The target was a DUF4279 domain-containing protein from Paenibacillaceae.

Target sequence: MEKTNAKVYFSIHGEEFPIERISNGLQLQSTHEHVKGEEIRRKPNSNVTYTKTTHWKDTAWEIGTEYEETHDLDEQINQVIKQLEGKEEIINQICKTYNLECYFMLVIKINEGNTPAISINKDFIRMANNIGAEIHFDLYANPYKSEFDE

Starting minibinder: EIPTYRLPLAGGIKVLDDDAMDRIQSRIKSIMGDDDVNIIVDEDDDNVYVLARDSKGELALFIVPKDRRR

The predicted pose of the binder on its target:
């Protein structure tokens, strides 16, 4: 049974832009990238057939954590924020140059009612405000396991 | 006519990646009461459409709304 887990990431996105300029300008390696028009890749699964190939509708550069079992998101949030500290002006310049937007995403999978602590502390608020980033939540609460779940 | 379900997921689906598909499969297996389900997946801008067949050959259609905010 999967325990409550979360992923925290920061995303810079837009239509089309040279992703390499983000990595080079910020001196950071992304954890995920995709380019507008690229095929959305699927893991093989013999039980699933997709009827069509779908493609990304935007370009994105993202840096974040993996999914981690957690009771408190503070560590994952701080890990992302610390990587961006001192880079706010560069982020704003890049976003203005290429007409990009950015946001933070907190993806939270809640299992067996075990909700984690979530704090939007002053450092997080300051970082988000300084770069014009929204803070987004994607919450998924799985039902309690029954003999019909697998 | 086969049974058709609207299947909104908590937090919505912004893009149909592997994580979203795992969430969808988990709910479908629970609803159909069968771990052995084969599905055919299609989508448009508004929904994911999942035609599922259980191990007994019973069919169901699931319509999973997308979150259009992103």
């Amino acid at each position: 049974m999967e325990k409550t887990n979360a992923k925290v990431y920061f995303s810079i996105h837009g239509e089309e832009f040279p992703i390499e300029r983000i990595s080079n300008g910020l001196q950071l390696q992304s954890t995920h990238e995709h380019v507008k028009g690229e095929e959305i890749r699927r893991k093989p699964n013999s039980n699933v057939t997709y009827t069509k190939t779908t493609h990304w509708k935007d370009t994105a550069w993202e840096i974040g954590t993996e999914y981690e079992e957690t009771h408190d998101l503070d560590e994952q949030i701080n890990q992302v924020i610390k990587q961006l500290e001192g880079k706010e002006e560069i982020i704003n310049q890049i976003c203005k140059t290429y007409n990009l937007e950015c946001y933070f995403m907190l993806v939270i999978k809640i299992n067996e009612g075990n909700t984690p602590a979530i704090s939007i502390n002053k450092d997080f608020i300051r970082m988000a405000n300084n770069i014009g980033a929204e803070i987004h939540f994607d919450l998924y609460a799985n039902p309690y396991k029954s003999e019909f779940d697998e | 006519e086969i049974p058709t379900y609207r299947l909104p997921l908590a937090g919505g689906i912004k893009v149909l990646d592997d994580d979203a598909m795992d969430r969808i499969q988990s709910r479908i297996k629970s609803i159909m009461g069968d771990d052995d389900v084969n599905i055919i997946v299609d989508e448009d801008d508004d929904n994911v459409y999942v035609l599922a067949r259980d191990s007994k050959g019973e069919l169901a259609l699931f319509i999973v709304p997308k979150d259009r905010r992103r």

All structures and effects described here were computed by a predictive model, and none was confirmed by experiment.

The first mutation, Leu16→Lys, replaced a binder loop residue whose backbone hydrogen-bonded to target Arg42. The mutant was predicted to bind more weakly than the starting baseline and could not be placed reliably. Since lysine offers the same backbone, the loss probably came from exchanging a hydrophobic side chain for a charged one.

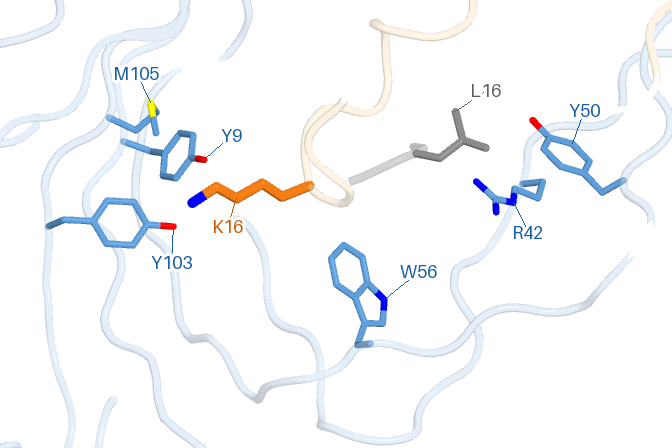
Leu16→Lys laid onto the earlier pose, with the old side chain gray, the new one orange and target residues, including Arg42 and Tyr50, blue. These views use one predicted model apiece and draw its polar contacts as dashes; the text follows the consensus of the predictions, so the two can differ.

Asp17→Asn, Ile39→Val and Glu43→Arg came together. Asp17 had grazed target Arg42, Ile39 had paired its backbone with target Asn47 and Thr49 while touching Val48, and Glu43 had formed a salt bridge with Arg42. The combination was predicted to be severely damaging, and no dependable pose emerged. Repulsion between the new arginine and Arg42 was a plausible cause, though never isolated.

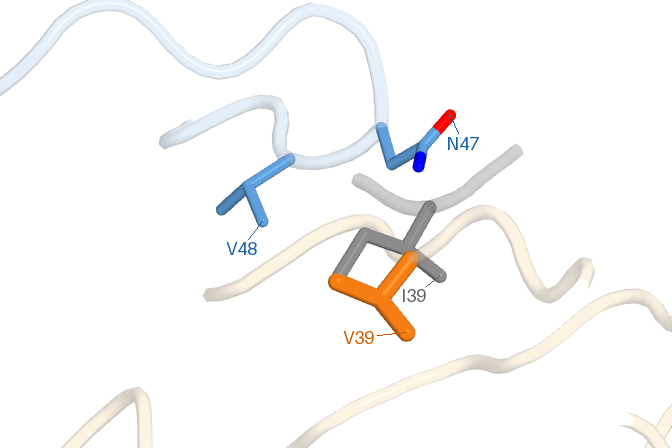
Ile39→Val beside target Asn47 and Val48.

Met21→Ile altered a helix residue resting against target Val48 and Tyr50. It was predicted to be tolerated, but was not kept. Isoleucine reached the same two residues, suggesting that either aliphatic shape fitted.

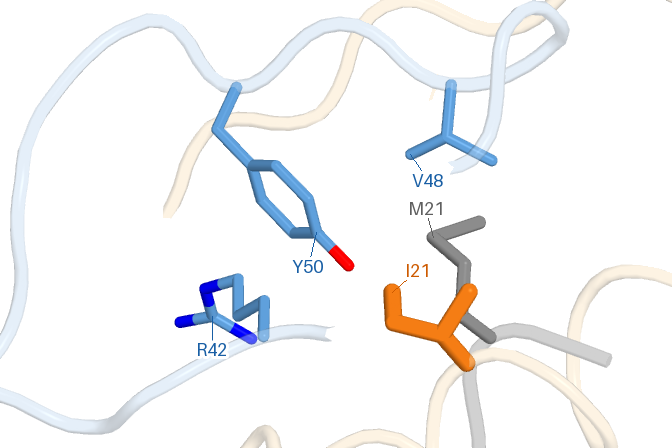
Met21→Ile with target Arg42, Val48 and Tyr50.

Val15→Ile enlarged a loop residue lying against target Trp56. Predicted binding hardly changed, and the baseline stood. Isoleucine also reached target Ile40, apparently to little effect.

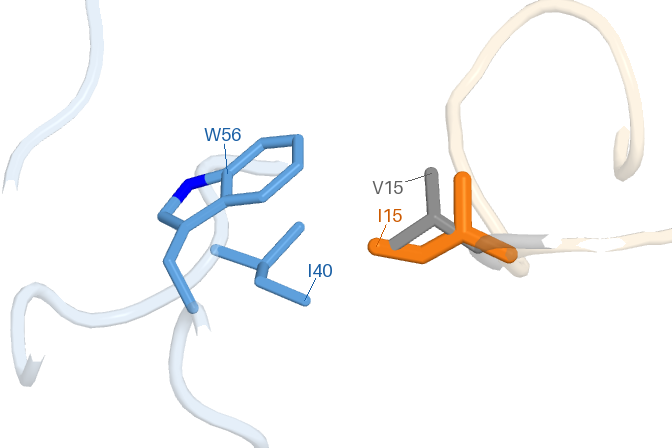
Val15→Ile with target Ile40 and Trp56.

Asp19→Gln in the helix and Arg70→Tyr at the terminus replaced residues that only brushed target Tyr67 and His136, respectively. The pair was predicted to be neutral and was set aside. Gln19 hydrogen-bonded to target Tyr9, while Tyr70 found no lasting partner.

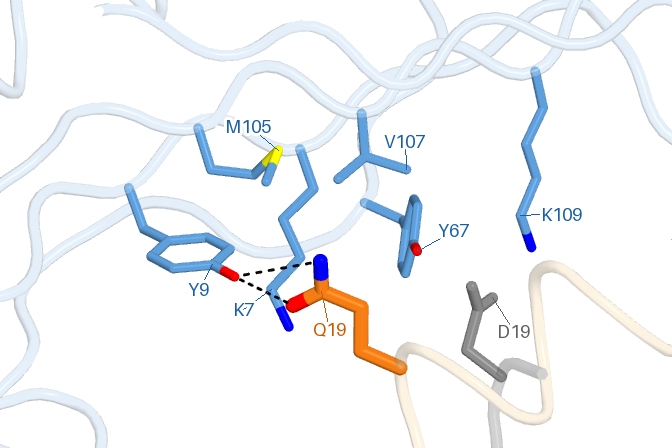
Asp19→Gln among target Lys7, Tyr9, Tyr67 and Lys109.

The next mutant combined Gln25→Leu and Ser30→Glu in the helix with Ile39→Val. Gln25 had hydrogen-bonded to target Asn45, Ser30 had lacked a steady contact, and Ile39 had lain along the target strand. It was predicted to bind more tightly and became the baseline. In a shifted pose, Leu25 and Val39 both met target Val48, the strand pairing survived, and Glu30 grazed target Lys145. Hydrophobic cover for Val48 may have helped, but no single mutation could be credited.

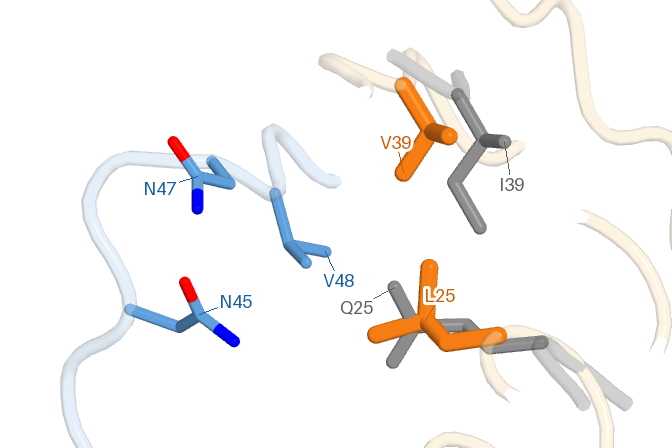
Ile39→Val and Gln25→Leu around target Asn45, Asn47 and Val48.

Lys14→Glu reversed a loop charge paired with target Asp138, and Val41→Leu enlarged a strand residue that touched target Tyr50 and shared backbone bonds with Thr49 and Thr51. By the model, this mutant was less likely to bind. Leu41 preserved those contacts, but the pose moved and Glu14 lay near target Asp58, where like charges probably repelled.

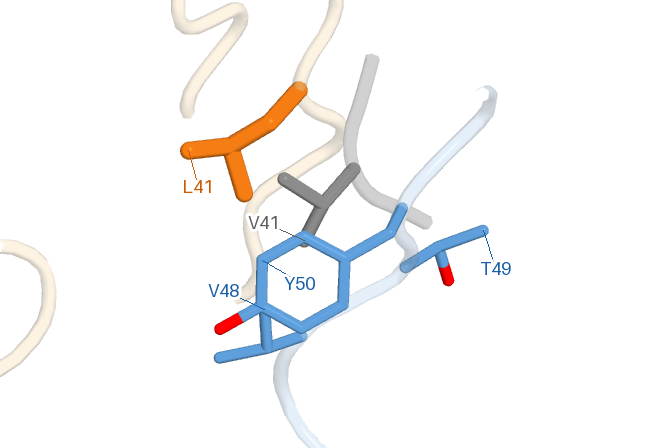
Val41→Leu beside target Val48, Thr49 and Tyr50.

Gly11→Asn, Lys14→Tyr and Val39→Ala changed a loop glycine skimming target Leu139 and Tyr140, the partner of target Asp138, and a contact with target Val48. The set was predicted to be tolerated, leaving the baseline in place. Asn11 hydrogen-bonded to the backbone of target Phe137, Tyr14 only brushed target Asp58, and Ala39 stayed paired but lost Val48. Gains and losses may have cancelled.

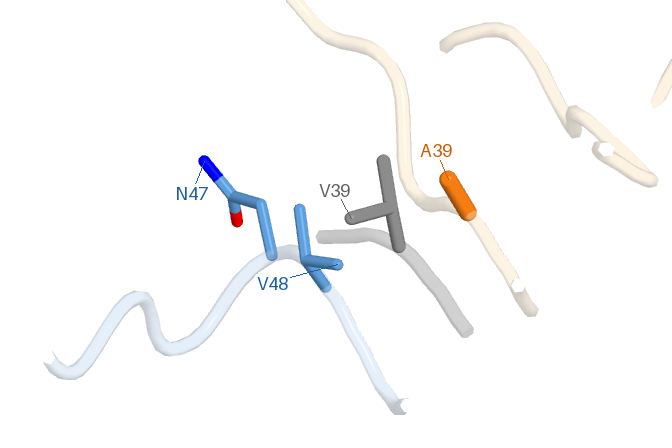
Val39→Ala beside target Asn47 and Val48.

Leu16→Tyr, Asp18→Ile and Glu43→Asp altered three neighbours of target Arg42, of which Asp18 also hydrogen-bonded to the backbone of target Lys43. Much weaker binding was predicted, with no trustworthy placement. Isoleucine's side chain cannot hydrogen-bond, aspartate reaches less far than glutamate, and tyrosine adds bulk, so any of them could have disturbed this patch.

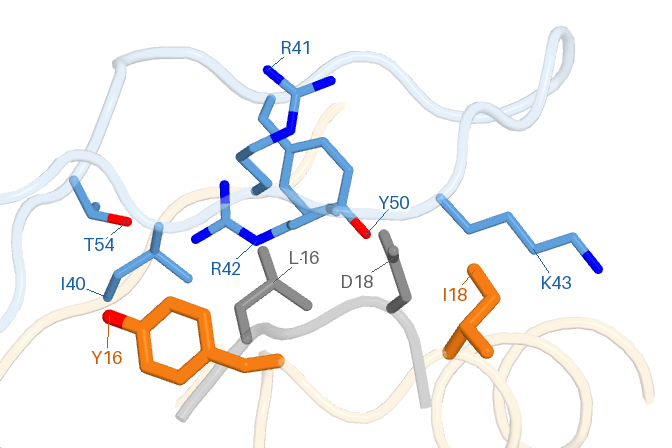
Leu16→Tyr and Asp18→Ile near target Arg42, Lys43 and Tyr50.

Asp19→Phe, Asp42→Gly and Arg70→Val followed. In this baseline, Asp19 bonded to target Tyr67 and Lys109, Asp42 bonded to target Thr51 and Lys52, and Arg70 grazed target Tyr103. The mutations were predicted to be damaging. Phe19 nestled among target Tyr67, Val107, Lys109 and Tyr140, while Gly42 scarcely reached Thr51 and Val70 had no stable contact. The new packing seemingly failed to repay two lost salt bridges, and glycine may have loosened the strand.

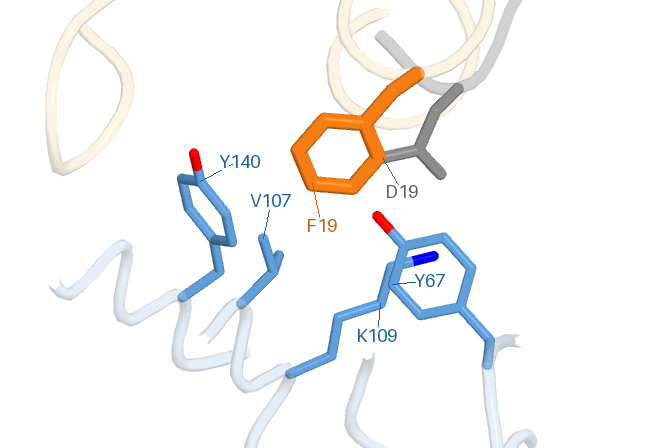
Asp19→Phe among target Tyr67, Val107, Lys109 and Tyr140.

Lys14→Tyr and Met21→Tyr replaced the partners of target Asp138 and Tyr50, respectively. The mutant was predicted to bind more weakly. Tyr14 made no steady contact, Tyr21 leaned on target Arg42 and Tyr50, and binder Leu25 left target Val48 as the pose shifted. The larger ring at position 21 may have displaced the helix.

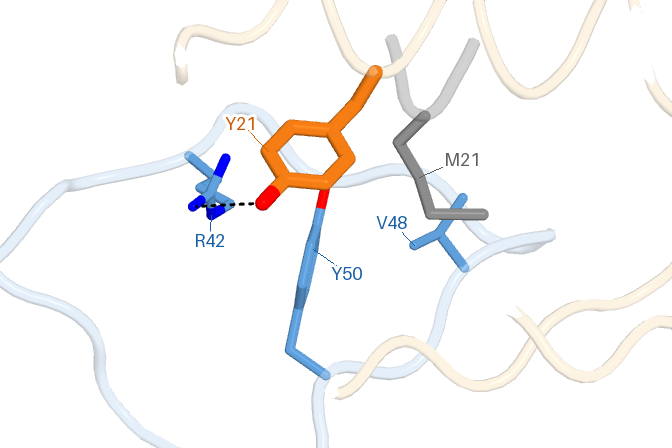
Met21→Tyr with target Arg42, Val48 and Tyr50.

Asp18→Tyr and Asp22→Tyr removed two helix charges. Asp18 had engaged target Arg42 and Lys43, whereas Asp22 had no regular partner. The model made binding far less likely and gave no reliable pose. Losing a small acid beside two basic residues was a likely reason, although Tyr22 could have contributed.

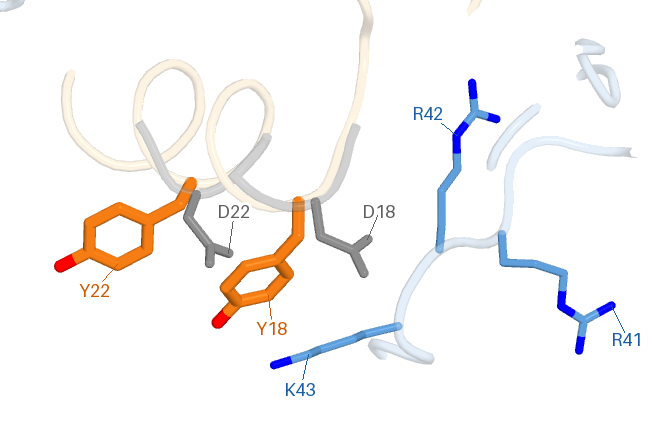
Asp18→Tyr and Asp22→Tyr with target Arg41, Arg42 and Lys43.

Leu16→His, Val39→Met and Asp42→Glu changed residues that contacted target Arg42, Val48, and Thr51 with Lys52, respectively. Predicted binding weakened. In an altered pose, His16 lay against target His34 and Trp56, Met39 kept its backbone bonds without touching Val48, and Glu42 lost the Lys52 salt bridge. Conserving the charge at position 42 was apparently insufficient in this setting.

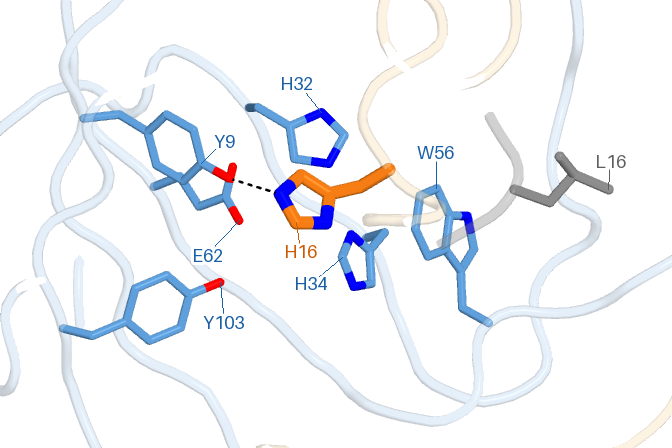
Leu16→His near target His34 and Trp56, with the old binder laid onto the new pose.

Val15→His and Val41→Thr put polar groups where valines had touched target Trp56 and Tyr50. The pair was predicted to be advantageous and was carried forward. His15 contacted target Ile40, Trp56 and Lys57 and hydrogen-bonded to the Lys57 backbone, while Thr41 stayed paired but gave up Tyr50. Binder Lys14 and Asp19 switched their salt bridges to target Asp58 and Lys7. Histidine's hydrogen bond, unavailable to the isoleucine tried earlier, may have mattered, though threonine also suits a strand.

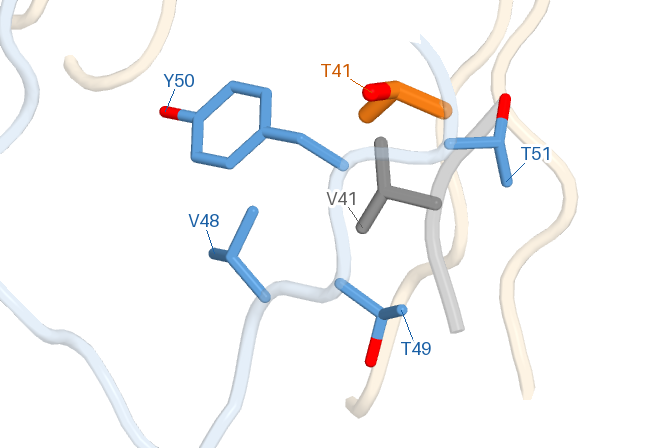
Val41→Thr along target Val48, Thr49, Tyr50 and Thr51.

Gly11→Asn returned alone, at a glycine now only skirting target Phe137 and Asp138. This mutant was more likely to bind, by the model, and became the baseline. Asn11 touched target Met105 and hydrogen-bonded to the Phe137 backbone, probably anchoring the loop. Its companion mutations or the different baseline may have masked that benefit earlier.

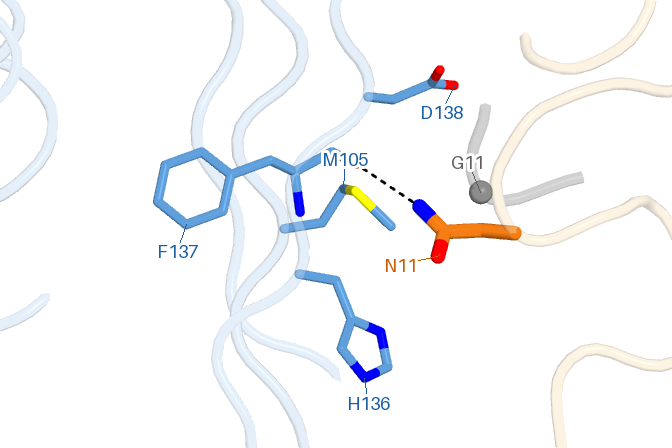
Gly11→Asn with target Met105, Phe137 and Asp138.

Ala10→Pro, Lys14→Tyr and Arg23→Lys were combined. Ala10 had touched target Asp138, Lys14 had paired with target Asp58, and Arg23 had bridged to Asp138 while resting on target Tyr140. Tighter binding was predicted, and all three were retained. Pro10 met Tyr140, Tyr14 lay against target Lys57 and Asp58, and Lys23 kept arginine's contacts while adding target Val107. Broader packing and a stiffer loop were plausible, inseparable contributions; Tyr14 had earlier appeared in mutants that brought no gain.

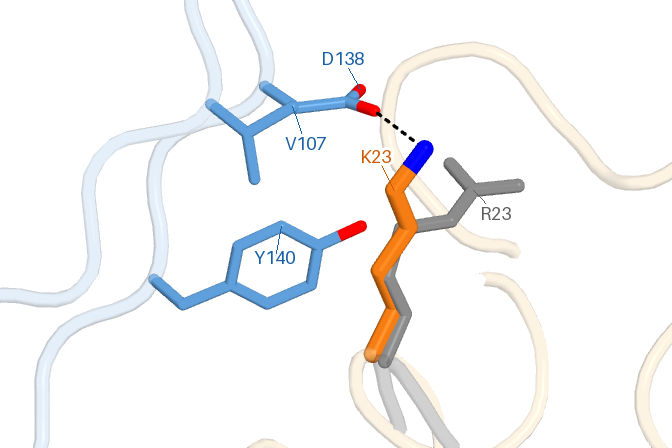
Arg23→Lys with target Val107, Asp138 and Tyr140.

Leu16→Gln replaced a leucine that now touched target Tyr50 besides bonding to Arg42. This single mutation was predicted to be severely damaging. The binder shifted, Gln16 hydrogen-bonded to target Tyr103, and its neighbours Tyr14 and His15 lost contacts. Leucine's aliphatic shape probably positioned the whole loop, consistent with every replacement tried there.

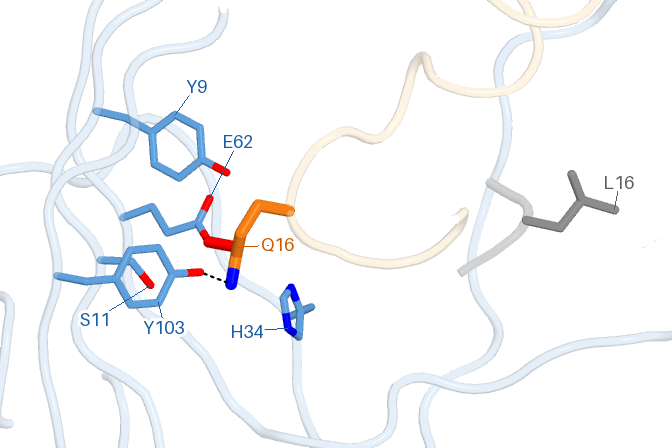
Leu16→Gln near target His34 and Tyr103, with the old binder laid onto the new pose.

Glu30→Val and Val39→Ser changed a helix residue now lying across target Ala141, Asn142 and Pro143, and the strand contact with target Val48. The mutant was predicted to bind far more weakly. Val30 retained only Pro143, and Ser39 stayed paired but lost Val48. Because the tolerated mutant containing Ala39 had also lost Val48, that contact alone seemed an incomplete explanation; serine's polarity or the reduced reach at position 30 may have counted.

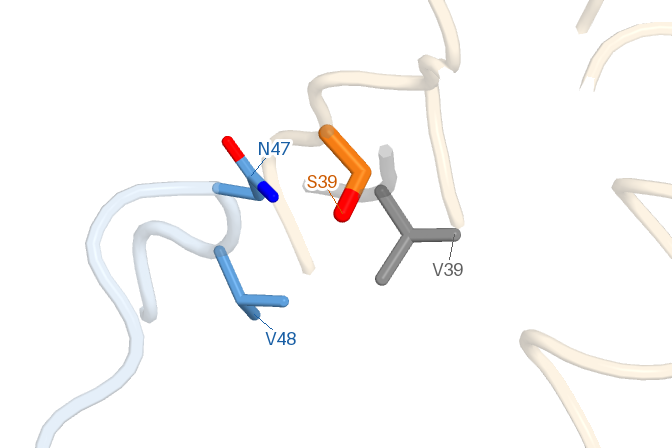
Val39→Ser beside target Asn47 and Val48.

The best design carried Ala10→Pro, Gly11→Asn, Lys14→Tyr, Val15→His, Arg23→Lys, Gln25→Leu, Ser30→Glu, Ile39→Val and Val41→Thr. It was predicted to bind far more tightly than the starting minibinder, with a confidently modelled interface.

Its sequence: EIPTYRLPLPNGIYHLDDDAMDKILSRIKEIMGDDDVNVITDEDDDNVYVLARDSKGELALFIVPKDRRR

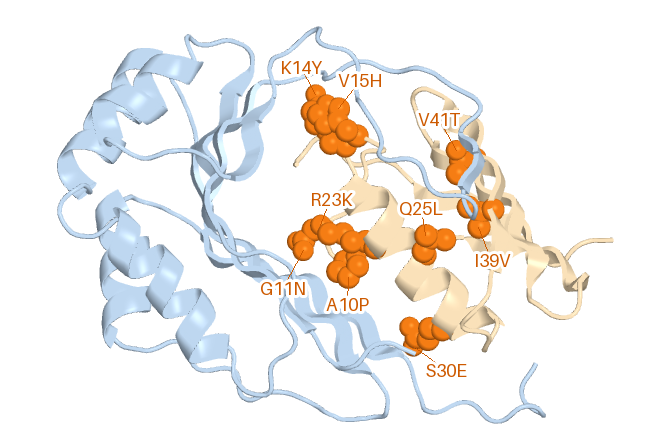
The final complex, with the target pale blue, the binder pale orange and the mutated side chains as orange spheres.

The predictions favored a binder strand paired with target Asn47, Thr49 and Thr51, carrying compact β-branched residues at binder positions 39 and 41. Around it, they favored acids at binder positions 18, 19, 42 and 43, facing the target's lysines and Arg42. In the binder loop, the clearest preferences were for leucine at 16 and asparagine at 11, bonded to the backbone of target Phe137.

Support for the other gains came only from combined mutations: histidine at 15 against target Trp56 and Lys57, tyrosine at 14 beside it, proline at 10 and lysine at 23 on target Tyr140, and leucine at 25 with glutamate at 30 in the helix. Binder position 21 accepted methionine or isoleucine. The predictions disfavored replacing Leu16, and disfavored combinations that stripped away interface acids, introduced like charges near target Arg42 or Asp58, put tyrosine at 21, or joined valine at 30 with serine at 39.